A site built largely from loops, with many small or polar side chains, offers a binder little to bury: it has to pair with backbone groups and fit closely around scattered nonpolar patches. The site considered here belongs to a GOLD domain-containing protein from Hymenobacter, and the binder was an antibody Fv. All structures and effects on binding were computed, not measured.

Target sequence: MKAIFTSSSRLFAAVFLGLSITSCLSDADDSSCSQEVVGSVAVVGGAKTGKVGTPVAVTYTVSIINGCGQFKELREQREANKVYLAPTVRYEGCTCPQVAADYQGTYQFVATQPGQYILNFPNVTKTITDTITIQ

Starting design: VH: QVQLVQSGAEVKKPGASVKVSCKASGYNFTHYMLNWMRQAPGQGLEWMGWIDTDSGDTTYADKFQGRVTFTLDTSISTAYMELSRLRSDDTAVYYCARQNNKLGGAFDYWGQGTLVTVSS VL: DVVMTQSPLSLPVTLGQPASISCRSSQSLLLSNGLNFLHWYLQKPGQSPQLLIYLASNRASGVPDRFSGSGSGTDFTLKISRVEAEDVGVYYCMQVLQDPYTFGQGTKLEIK

Numbering is sequential along each chain. H: and L: mark the binder's heavy and light chains, and unprefixed residues are the target's.

### Design 1

Computed for H:Q99L + L:L31Y was much weaker binding than for the starting design. L:Leu31 in CDR-L1 had rested against Ser63, Ile65, Ala100 and Ala101, while H:Gln99 in CDR-H3 only grazed Gln98. Tyrosine may have been too large for the leucine's place, but the variant had no reliable pose and neither edit was tested alone.

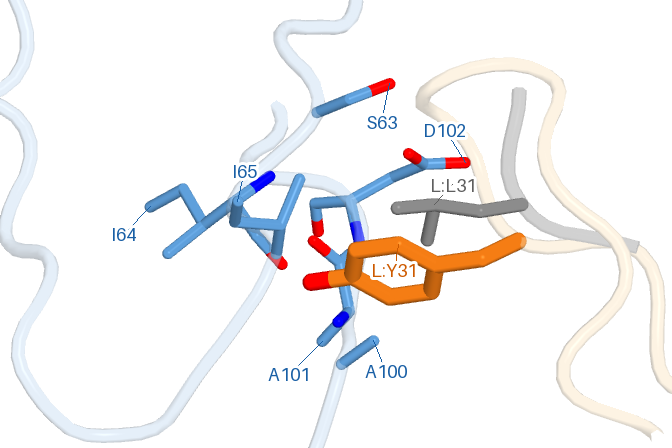
L:L31Y is overlaid on the earlier pose near Ser63, Ile65 and Ala100, with the old side chain gray, the new one orange and target residues blue. In every panel, a dashed line is a polar contact in that particular model; a bond that most other predictions lack is treated as absent in the text.

### Design 2

For L:L31R + L:N33D, the predicted outcome was a large loss of affinity. L:Asn33 had lain against Ser63, hydrogen-bonding to it through its own backbone. The new contacts were uncertain, but charges were plausibly costly to bury where CDR-L1 met the target.

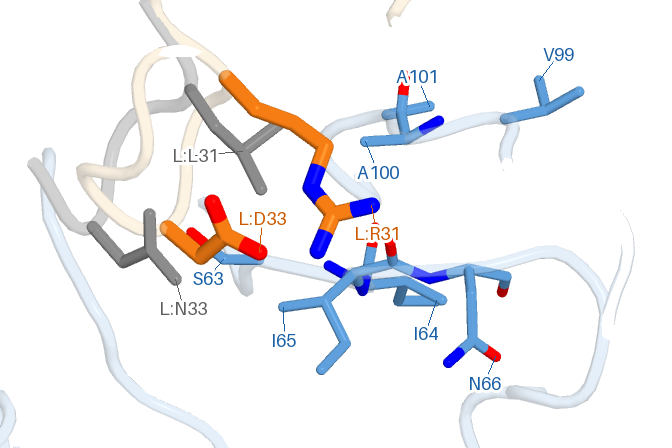
L:L31R + L:N33D is overlaid on the earlier pose near Ser63, Ile65 and Ala100.

### Design 3

The H:D52M + H:N101W variant was predicted to bind far less strongly than the start. H:Asp52 in CDR-H2 had hydrogen-bonded to Thr95, and H:Asn101 in CDR-H3 to the Cys96 backbone. No dependable pose emerged; bulky, largely nonpolar replacements probably suited these polar partners poorly.

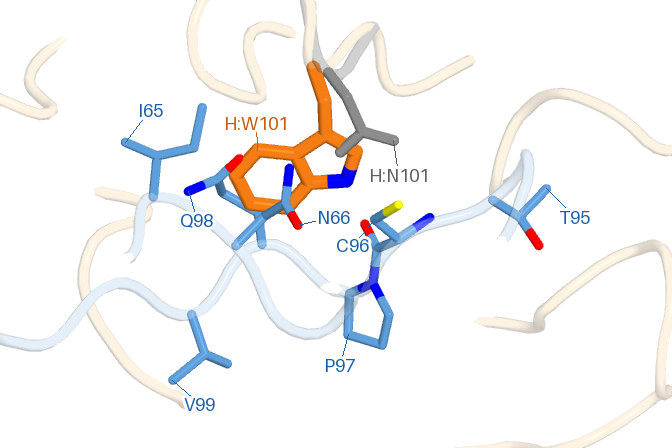
H:N101W is overlaid on the earlier pose near Cys96, Pro97 and Gln98.

### Design 4

With L:L35F + L:F37L, the modelled grip was much looser than before. In CDR-L1, L:Phe37 had covered Gln98 and Ala100, whereas L:Leu35 hardly reached Ile65. A ring at the peripheral position apparently could not replace the well-seated one, although the new geometry was unresolved.

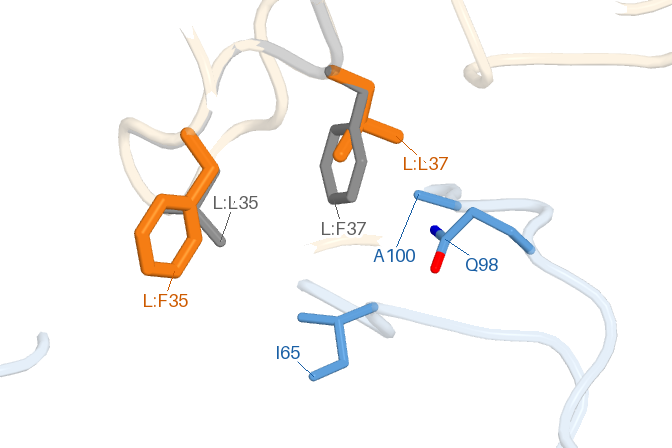
L:L35F + L:F37L is overlaid on the earlier pose near Ile65, Gln98 and Ala100.

### Design 5

Once H:M33I + H:N101I was introduced, the predicted interaction weakened sharply. H:Met33 in CDR-H1 had stretched along Thr95, Cys96 and Pro97, and H:Asn101 had also met Cys96. Branched isoleucine offers neither methionine's reach nor asparagine's amide, a possible explanation in the absence of a trustworthy pose.

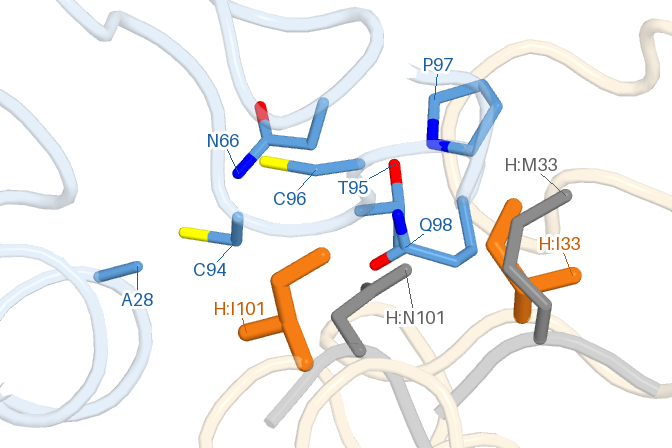
H:M33I + H:N101I is shown with Thr95, Cys96 and Pro97.

### Design 6

In predicted binding, H:G105E + L:S32A was severely impaired. Alanine removed the hydroxyl of L:Ser32, a CDR-L1 residue that had hydrogen-bonded to Ser63 and Asp102. Glutamate added bulk and charge where H:Gly105 in CDR-H3 had skimmed Gln98. Either could have been responsible, and the variant could not be placed reliably.

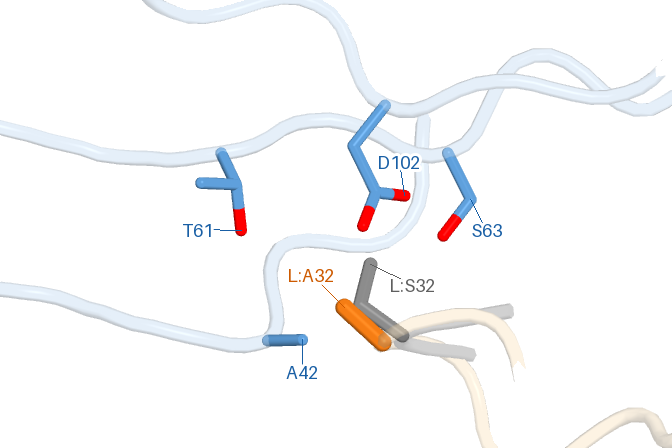
L:S32A is overlaid on the earlier pose near Ser63 and Asp102.

### Design 7

L:N33P gave weaker computed binding. Proline lacks a backbone NH and restricts loop shape, so it may have disturbed the backbone hydrogen bond from L:Asn33 to Ser63. The pose was too uncertain to confirm this.

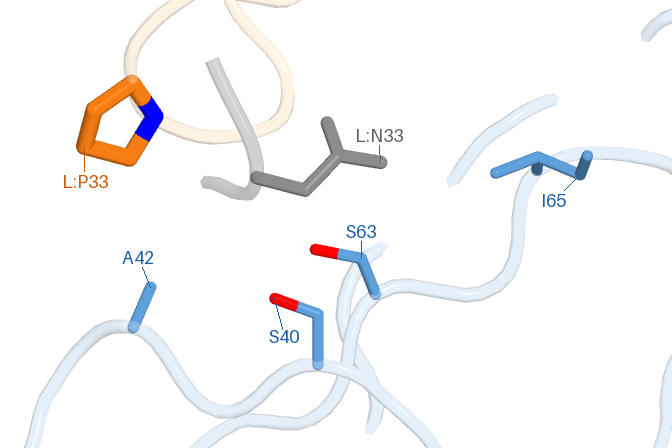
L:N33P is overlaid on the earlier pose near Ser63 and Ile65.

### Design 8

For H:M33T, the prediction was a large loss of affinity. Although no clear pose resulted, threonine was probably too short to span Thr95, Cys96 and Pro97. This single edit suggested that losing the methionine could also have accounted for design 5.

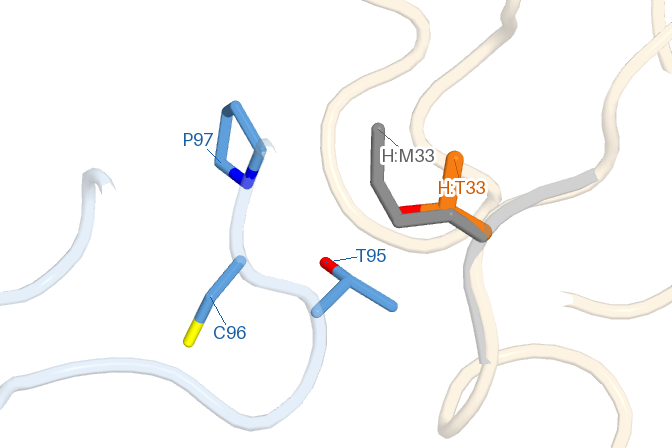
H:M33T is overlaid on the earlier pose near Thr95, Cys96 and Pro97.

### Design 9

The L:N33M + L:F37W variant was expected to bind less strongly than the start, still the best design so far. Both side chains grew, at positions that had contacted Ser63 and the Gln98/Ala100 surface, respectively. Crowding was a possible cause, but the new contacts remained undefined.

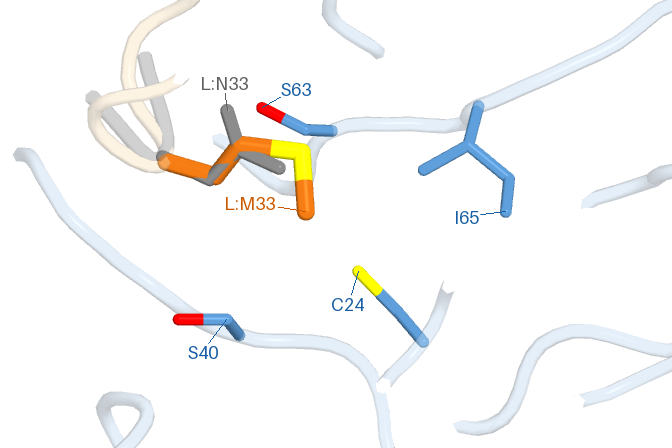
L:N33M is shown with Ser40, Ser63 and Ile65.

### Design 10

With H:H31R + H:D54K, the modelled grip was tighter than before. In CDR-H1, H:Arg31 kept the histidine's contact with Cys94 and added a hydrogen bond to the Ala28 backbone. In CDR-H2, H:Lys54 lay against Thr95, as the aspartate had. Arginine's reach may have helped, as may the added positive charge, since the target loop carries Asp27, Asp29 and Asp30. Both edits were carried forward, their separate contributions unknown.

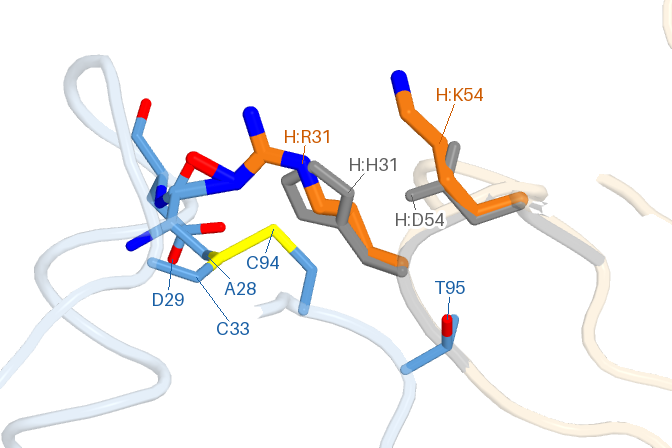
H:H31R + H:D54K is shown near Ala28, Cys94 and Thr95, with the old binder overlaid on the new pose.

### Design 11

Once H:D52N was introduced, the predicted interaction persisted essentially unaltered. Asparagine retained the hydrogen bond to Thr95 and added one to its backbone, suggesting that polarity mattered more here than charge. The edit was not kept.

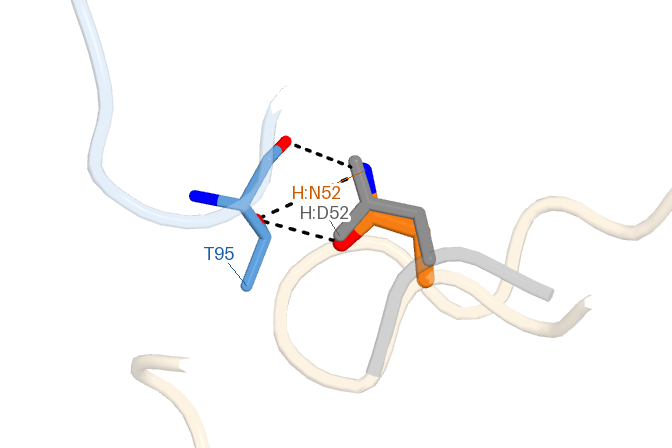
H:D52N is shown with Thr95.

### Design 12

In predicted binding, the L:D99A variant was improved. The CDR-L3 aspartate had only brushed Gln98 and Val99, and alanine brushed Val99 alone. Elsewhere, H:Arg31 gained contact with Cys33, and H:Asn101 a hydrogen bond to Gln98. Removing a carboxylate with no evident partner may have eased approach to an acidic site. The edit was carried forward.

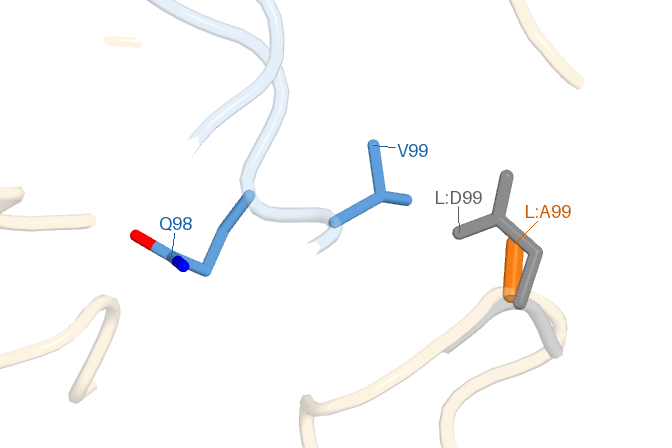
L:D99A is shown with Gln98 and Val99.

### Design 13

L:L31V + L:V96T gave much weaker computed binding than design 12. Valine shortened the side chain that had reached Ile65 and Ala100, while threonine put a hydroxyl where L:Val96 in CDR-L3 had pressed on Gln98. Poorer packing was plausible, though no firm pose was obtained.

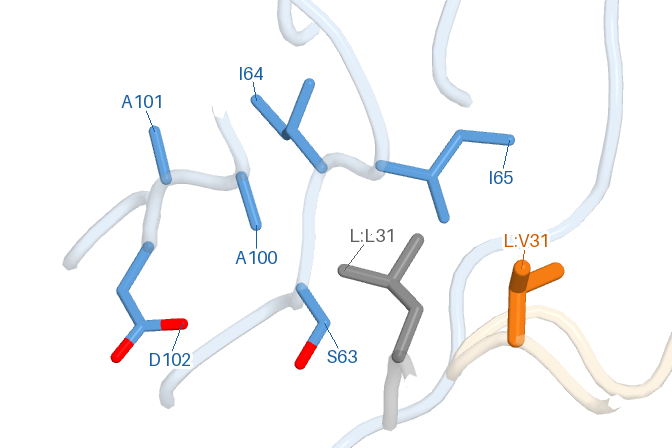
L:L31V is shown with Ser63, Ile65 and Ala100.

### Design 14

For H:D52N + H:N101D, the predicted outcome was no appreciable change in affinity. H:Asp101 lost the asparagine's hydrogen bonds to Cys96 and Gln98, while H:Asn52 bonded to the Thr95 backbone and the H:Thr30 backbone also engaged Thr95. Contacts from H:Arg31 to Cys33, H:Lys54 to Thr95 and L:Ser32 to Ser63 lapsed. The new bonds may have offset these losses. Neither edit was kept.

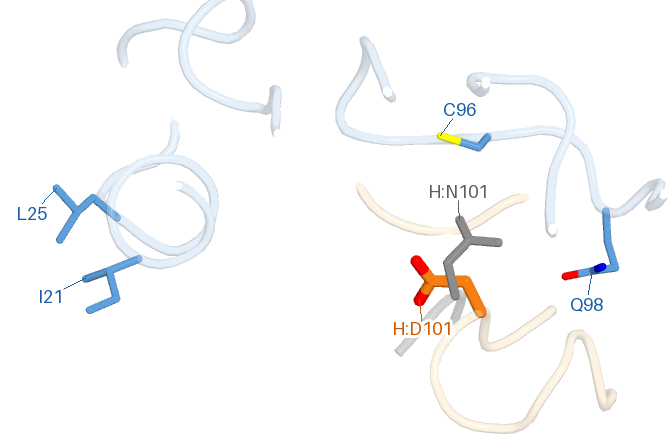
H:N101D is shown with Leu25, Cys96 and Gln98.

### Design 15

The H:F107Y + L:Y101L variant was predicted to bind more strongly than the best design so far. In CDR-L3, leucine gave up the tyrosine's hydrogen bond to the Gln98 backbone and most of its packing there. Neither H:Phe107 nor H:Tyr107, in CDR-H3, steadily touched the target.

Elsewhere, H:Arg31 bonded to the Asp30 backbone, H:Trp50 reached Gln98, and H:Gln99 bonded to the Cys96 backbone. H:Asn101 lost its bonds to Cys96 and Gln98, and H:Lys54 left Thr95. The edited residues' own contacts did not explain the gain, which may have reflected resettling of the loops. Both edits were carried forward.

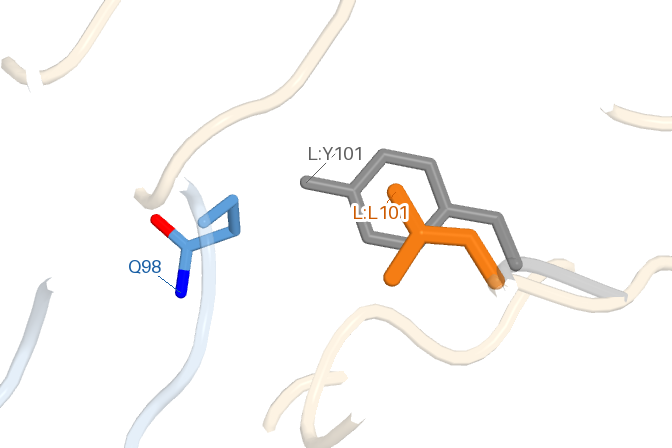
L:Y101L is shown with Gln98.

### Design 16

With H:T53L + H:K102Q, the modelled grip was much looser than before. H:Lys102 in CDR-H3 had leaned on Leu25, whereas glutamine only skirted Ile21, Thr22, Cys24 and Leu25. H:Leu53 in CDR-H2 lost the threonine's faint contact with Thr95. The bonds from H:Arg31 to Asp30 and H:Gln99 to Cys96 disappeared, as did packing of L:Leu31 on Asp102. New contacts from H:Arg31 to Cys24 and H:Trp50 to Val99 apparently did not compensate.

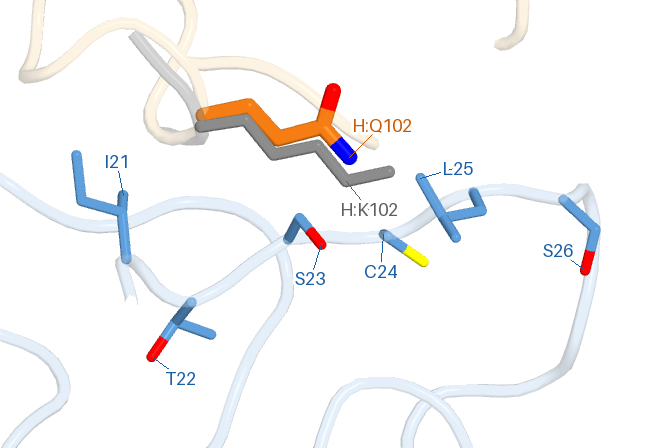
H:K102Q is shown with Ile21, Thr22, Cys24 and Leu25.

### Final design and target preferences

The best overall was design 15, carrying H:H31R + H:D54K + H:F107Y + L:D99A + L:Y101L. Its predicted binding was far better than that of the start, with moderate confidence in the interface.

Final sequence: VH: QVQLVQSGAEVKKPGASVKVSCKASGYNFTRYMLNWMRQAPGQGLEWMGWIDTKSGDTTYADKFQGRVTFTLDTSISTAYMELSRLRSDDTAVYYCARQNNKLGGAYDYWGQGTLVTVSS VL: DVVMTQSPLSLPVTLGQPASISCRSSQSLLLSNGLNFLHWYLQKPGQSPQLLIYLASNRASGVPDRFSGSGSGTDFTLKISRVEAEDVGVYYCMQVLQAPLTFGQGTKLEIK

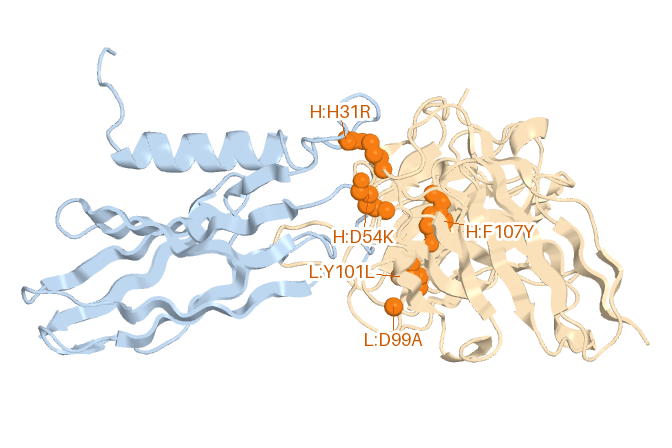
The final complex is shown with the target pale blue, the binder pale orange and side chains differing from the start as orange spheres.

The predictions favored a binder that followed the target from Cys94 to Asp102. The heavy chain supplied a long, flexible nonpolar side chain at H:Met33, an aromatic face at H:Trp50, a small polar partner for Thr95 at H:Asp52 (asparagine also served), and amides for the target backbone at H:Gln99 and the more replaceable H:Asn101. The light chain supplied medium-sized aliphatic packing at L:Leu31, small polar residues at L:Ser32 and L:Asn33 beside Ser63, a phenyl ring at L:Phe37, and backbone hydrogen bonds from L:Val96 and L:Leu97.

Around this core, the predictions favored long basic side chains at H:Arg31, H:Lys54 and H:Lys102, a small neutral L:Ala99, and L:Leu101 together with H:Tyr107. They disfavored shortening H:Met33, resizing or charging the CDR-L1 contacts, and replacing the polar partners of Thr95 and Cys96 with bulky nonpolar residues, although most of these preferences rested on paired edits.